Biochemist: The target is the general stress protein CsbD from Chitinophaga, possibly just one domain of it. Its sequence is: MKIQLHNWWELKKRLQKRYSHLSEEDLTYEYGKEQELIVRLQKKTGTSHDDMVRIIKSFQVAYLQHELL

The starting nanobody, numbered sequentially rather than by an antibody scheme, is: EVQLVESGGGLVEAGGSLRLSCVASGLTSSIDVLAWFRQVPGQEREFVSHIVLIIDETYYADSVKGRFTISRDNAKNAMYLQMNELKPDDTAVYYCAAIGLYWGSSGRLKPSAFWGQGTQVTVSS

The predicted pose of the binder on its target:
């Protein structure tokens, strides 16, 4: 599955707000390592794969909404 | 087909309150976010607030934070915007939107939206 993260900084802020127990180390990401990020977040939050993908997808709306205009 | 109808707009004095409603029909599981935007003539639509549906979590533009509250009632297929401490700068047409996000074949995330017709809010000084 191909996944691109548009704005990691904004996504990271929303993840930290939602999941306040995540450390800076938990919120590390490298381009091309999106599946590793998802698996780590599943483990640290107790969230299913499909739910975590949808959460990550939905959190990017703030960056992408300019495309709706 | 997703259809959205806003109501509750009107004329109010500065410092007053209004409650906007958005009644949705035909919502599908492909909708990820419900949102409010506003627009002043001659300007682009501006984000006001949204709800991320999978986790029922709310977000606000800095300009309205602390004054506006977004909520929804799933039984009525309705979304609300409670607007308190209104200022003349809040004068705009307010639109509700139902936003879906999908992954393209390249892995790029793409948004699409259904929009209501809007409701006018006018705040007099």

Where is the site?

Structural biologist: On the target's helices, around Arg14 to Arg18 and Asp51 to Leu68, plus its N-terminal segment. Every structure and binding outcome here is computed, not measured.

Biochemist: The first step is E57S in CDR2, where the binder's Glu57 rests against target Arg18. Would you predict a stronger or weaker binder?

Structural biologist: Neither; comparable to before, so Glu57 stays. Serine only grazes Arg18, suggesting that this contact contributes little.

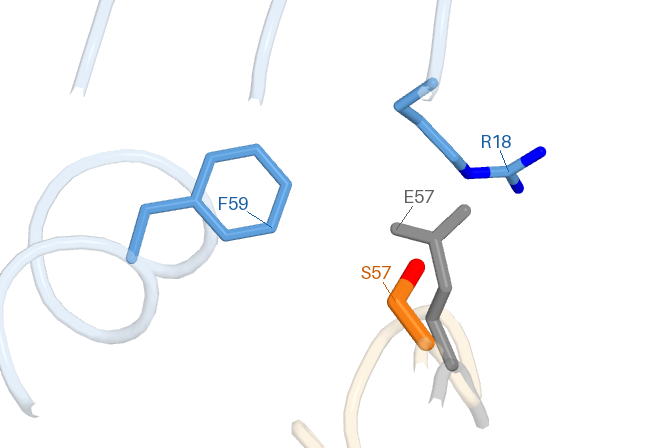
E57S beside target Arg18 and Phe59, with the old side chain gray, the new one orange and target residues blue. Throughout, dashed lines are the polar contacts of just the one model drawn; the text follows the consensus of the predictions, so the two can differ.

Biochemist: In CDR3, Gly107 shares a backbone hydrogen bond with target Gln4. Is the G107L variant a weaker or stronger predicted partner?

Structural biologist: Weaker, it appears. That bond goes, as does the one from binder Ser106 to Gln4. The loop may need glycine's flexibility to lie along the target's backbone.

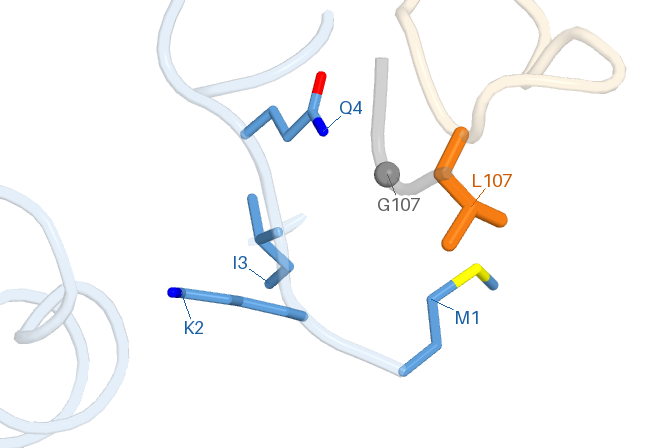
G107L with target Met1 through Gln4.

Biochemist: Thr58 has no steady target contact. Would T58I be expected to raise or lower binding?

Structural biologist: Lower it, most likely. Isoleucine makes no steady contact either, but binder His50 and Tyr59 lose target Arg14, so the effect is probably indirect.

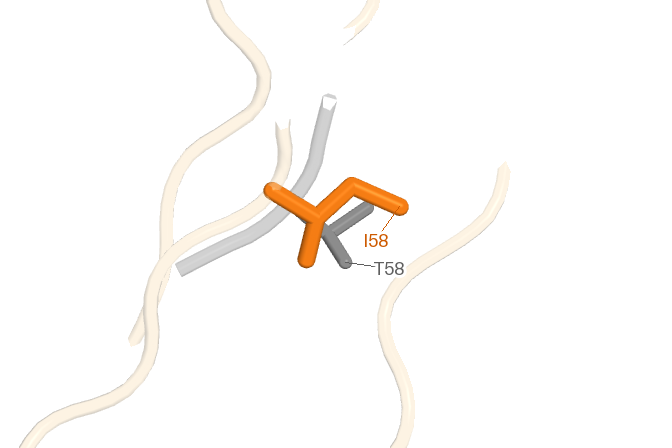
T58I, with the old binder laid onto the new pose.

Biochemist: The binder's Ile55 sits against target Arg18, Ile55 and Phe59. With I55V, is the prediction stronger or weaker?

Structural biologist: Stronger, making this the best design so far. Valine keeps all three partners, so the contacts don't explain the gain; perhaps the smaller hydrophobic group fits more comfortably.

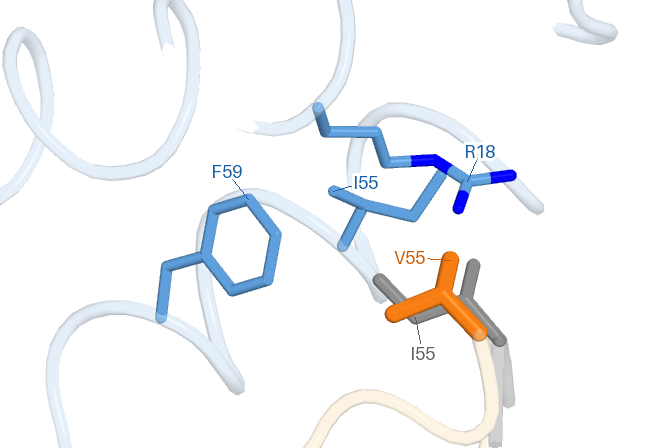
I55V with target Arg18, Ile55 and Phe59.

Biochemist: Next, Y59H with L101S. Tyr59 leans on target Arg14; Leu101 lies against target Lys57, Ser58 and Val61, with a backbone bond to Lys57. A weaker or stronger partner?

Structural biologist: Weaker, the prediction suggests, so both are dropped. Histidine hardly reaches Arg14, and serine adds a hydrogen bond to Lys57 but gives up the packing. Lost nonpolar contact at either position could be responsible.

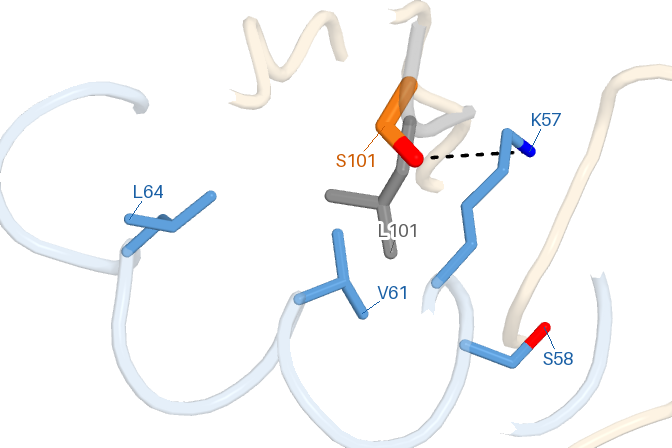
L101S with target Lys57, Ser58, Val61 and Leu64.

Biochemist: Pro111 covers target Leu64, Glu67 and Leu68. Should P111L raise or lower predicted binding?

Structural biologist: Neither, most likely, and proline stays. Leucine loses Glu67 but still meets both target leucines, which may be what matters here.

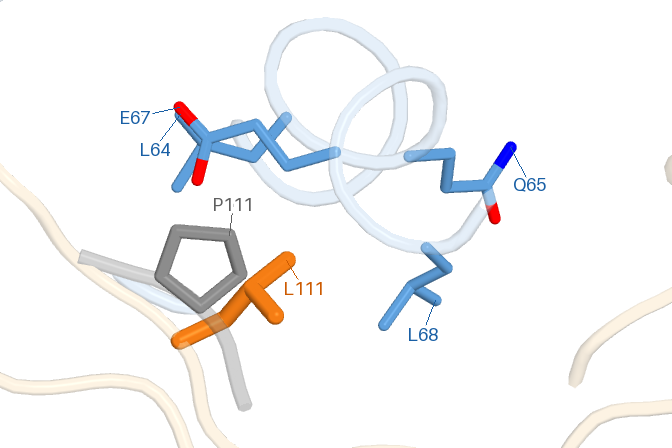
P111L with target Leu64, Gln65, Glu67 and Leu68.

Biochemist: Val33 in CDR1 contacts target Val61, and Tyr59 still meets target Arg14. If V33R and Y59F were made, would you expect a stronger or weaker binder?

Structural biologist: Far weaker, by prediction. Arginine hydrogen-bonds to target Ser58 and Ala62, phenylalanine scarcely meets Arg14, and binder Asp32 loses its salt bridges to target Arg54 and Lys57. A long cation may disrupt that pairing, though neither replacement is isolated.

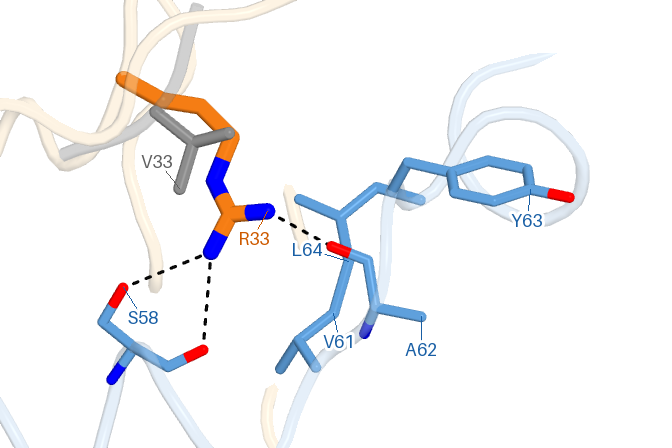
V33R with target Ser58, Val61 and Ala62.

Biochemist: Arg108 lies against target His6. Is R108N a weaker or stronger predicted partner?

Structural biologist: Apparently neither, so it isn't kept. Asparagine just brushes target Gln4 and His6, so the long, charged side chain seems dispensable.

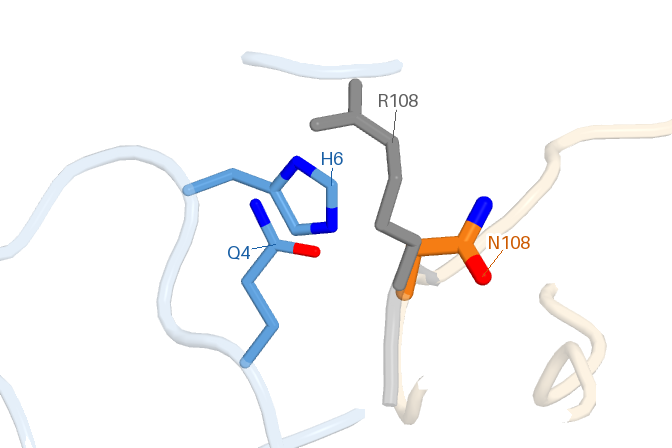
R108N with target Gln4 and His6.

Biochemist: Now S30D with E57S. Ser30 has no steady contact, while Glu57 now forms a salt bridge with target Arg18. Would the pair be expected to raise or lower binding?

Structural biologist: Raise it, most likely; both are carried forward. Asp30 lightly touches target Arg54, and Ser57 grazes target Arg18 and Phe59. Binder His50 and Thr58 gain hydrogen bonds to target Gln65 and Lys17, respectively. Since E57S alone was neutral earlier, an acid near Arg54 may help, but S30D is never tested alone.

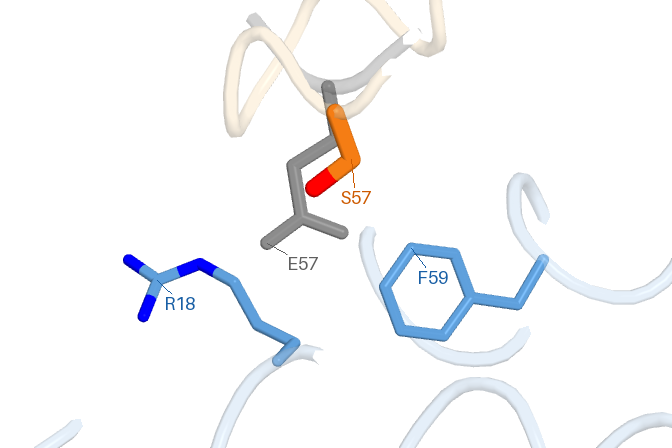
E57S with target Arg18 and Phe59.

Biochemist: Thr58 now bonds through its backbone to target Lys17, and Gly107 to target Gln4. With T58K and G107Q, is the prediction stronger or weaker?

Structural biologist: Weaker. Lysine preserves its backbone bond, whereas glutamine loses the one to Gln4, and binder Trp103 leaves target Met1 and Lys57. That echoes G107L, though lysine may share the blame.

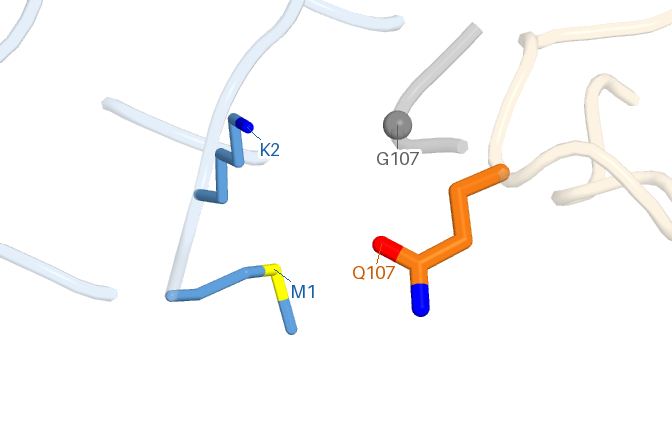
G107Q with target Met1 and Lys2.

Biochemist: Ser57 grazes target Arg18 and Phe59, and Arg108 rests on target His6. Is S57A with R108T a weaker or stronger predicted partner?

Structural biologist: Apparently neither, so nothing is adopted. Alanine has no steady contact, and threonine still meets His6. Both positions seem tolerant.

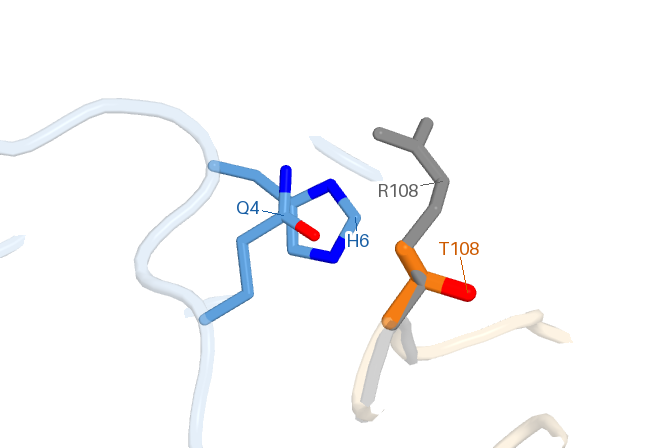
R108T with target Gln4 and His6.

Biochemist: Gly104 just reaches target Met1, and Ser106 skims target Lys2 and Gln4. Should G104L with S106D raise or lower predicted binding?

Structural biologist: Raise it, most likely, and both join the best design so far. Leucine has no steady contact, while Asp106 makes a backbone hydrogen bond to Gln4. The loop may be better seated, or the acid may suit nearby Lys2; the credit can't be divided.

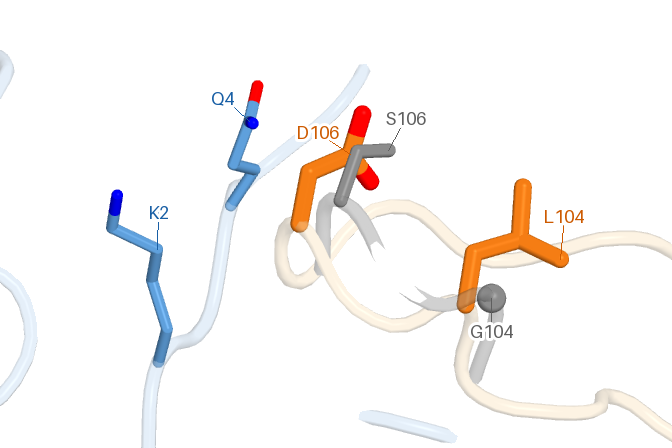
S106D and G104L with target Lys2 and Gln4.

Biochemist: Thr58 still has its backbone bond to target Lys17. Would you predict T58N to be stronger or weaker?

Structural biologist: Neither; comparable, so threonine remains. Asparagine keeps only a faint touch on Lys17, suggesting the bond is not essential.

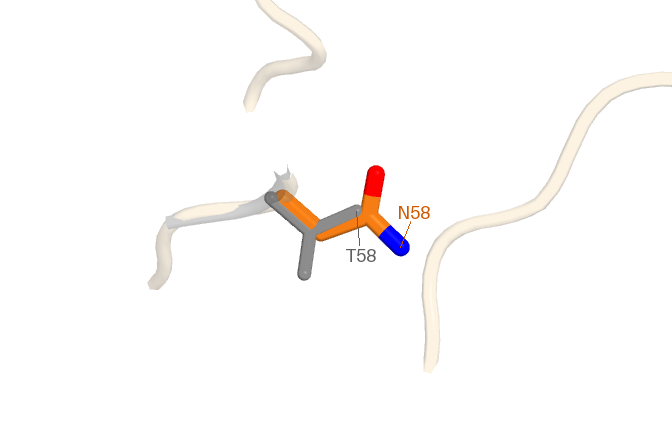
T58N, with no target residue close enough to draw.

Biochemist: Ile31 bonds through its backbone to target Arg54, and Val33 meets target Val61. Is I31Q with V33Y a weaker or stronger predicted partner?

Structural biologist: Much weaker, it appears. Both contacts survive, but binder Ile99 loses Val61 and binder Leu101 loses target Ser58. As with arginine, bulk at position 33 may crowd its neighbours, although I31Q could contribute.

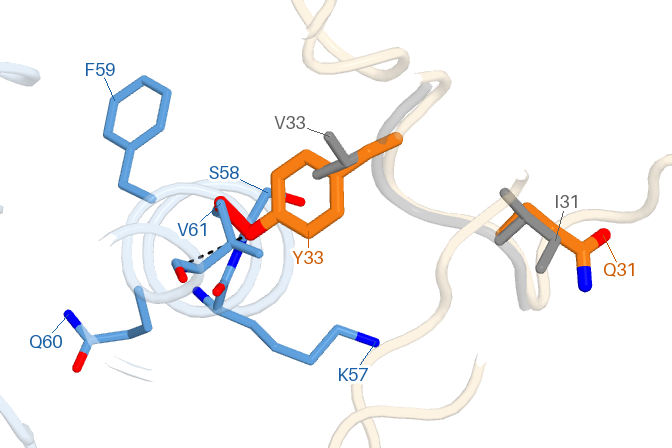
V33Y and I31Q with target Lys57 through Val61.

Biochemist: Ser29 has a backbone bond to target Arg54, and Val55 sits against target Arg18, Ile55 and Phe59. Would S29N with V55P be expected to raise or lower binding?

Structural biologist: Lower it, most likely. Proline keeps those partners, but binder Ile54 loses target Asp51 and Ile55, and both Asn29 and Ile31 lack their bonds to Arg54. Either replacement might distort its loop.

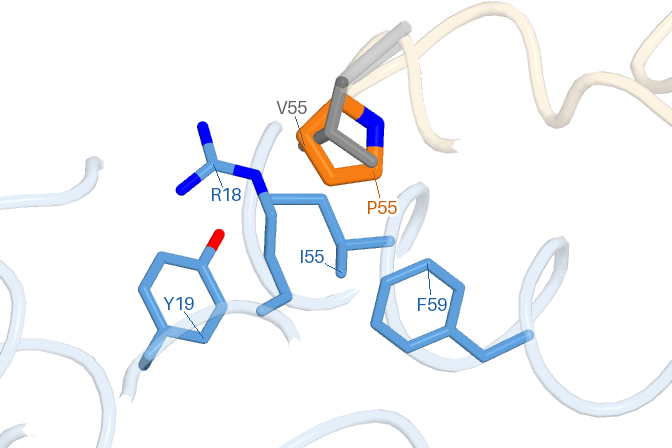
V55P with target Arg18, Tyr19, Ile55 and Phe59.

Biochemist: Asp32 forms salt bridges with target Arg54 and Lys57 and hydrogen-bonds to target Ser58; Ile54 lies against target Asp51, Arg54 and Ile55. With D32N and I54Y, is the prediction stronger or weaker?

Structural biologist: Far weaker. Asparagine bonds to Ser58 and the backbone of Arg54, but cannot form salt bridges. Tyrosine keeps Arg54 and gains a backbone bond to target Arg18, yet loses Asp51 and Ile55. Lost charge and added bulk are both plausible causes.

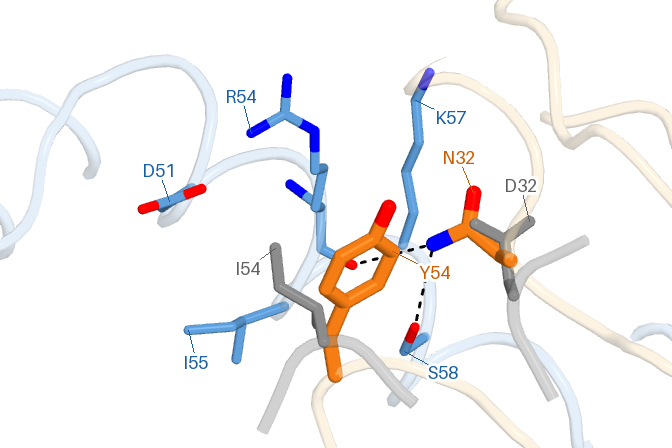
I54Y and D32N with target Asp51, Arg54, Ile55, Lys57 and Ser58.

Biochemist: Leu109 nestles against target Lys57, Gln60 and Leu64, with a backbone bond to target His6; Ser112 skims target Leu68. Is L109N with S112N a weaker or stronger predicted partner?

Structural biologist: Much weaker, it appears. Asn112 still skims Leu68, but Asn109 retains only a slight touch on His6. Losing leucine's hydrophobic anchoring is the likelier cause, though it isn't isolated.

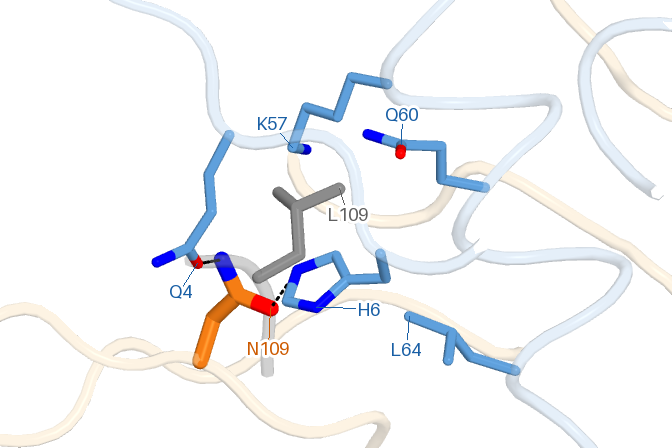
L109N with target Gln4, His6, Lys57, Gln60 and Leu64.

Biochemist: Which design is best overall?

Structural biologist: The one carrying S30D, I55V, E57S, G104L and S106D, predicted to bind far better than the start, with a confidently modelled interface: EVQLVESGGGLVEAGGSLRLSCVASGLTSDIDVLAWFRQVPGQEREFVSHIVLIVDSTYYADSVKGRFTISRDNAKNAMYLQMNELKPDDTAVYYCAAIGLYWLSDGRLKPSAFWGQGTQVTVSS

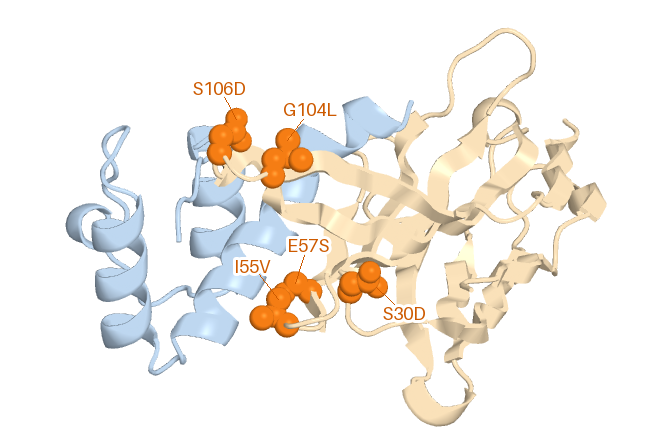
The final complex, target pale blue and binder pale orange, with side chains that differ from the start as orange spheres.

Biochemist: So what does this target want from a binder?

Structural biologist: The predictions favor an acid at binder position 32, facing target Arg54 and Lys57, and perhaps another at 30. They favor compact hydrophobic residues at 33, 54 and 55, tyrosine at 59 against target Arg14, and leucines at 101 and 109 along the target's helix from Lys57 to Leu64. Glycine at 107 appears to preserve the backbone pairing with target Gln4, and Leu104 with Asp106 is favored as a pair. Binder positions 57 and 108 tolerate several side chains, and 111 accepts proline or leucine.

They disfavor leucine at 107 and isoleucine at 58. With less certainty, because these replacements come in pairs, they also argue against bulk at 33 or 54, proline at 55, removing the charge at 32, and small polar residues at 101 or 109.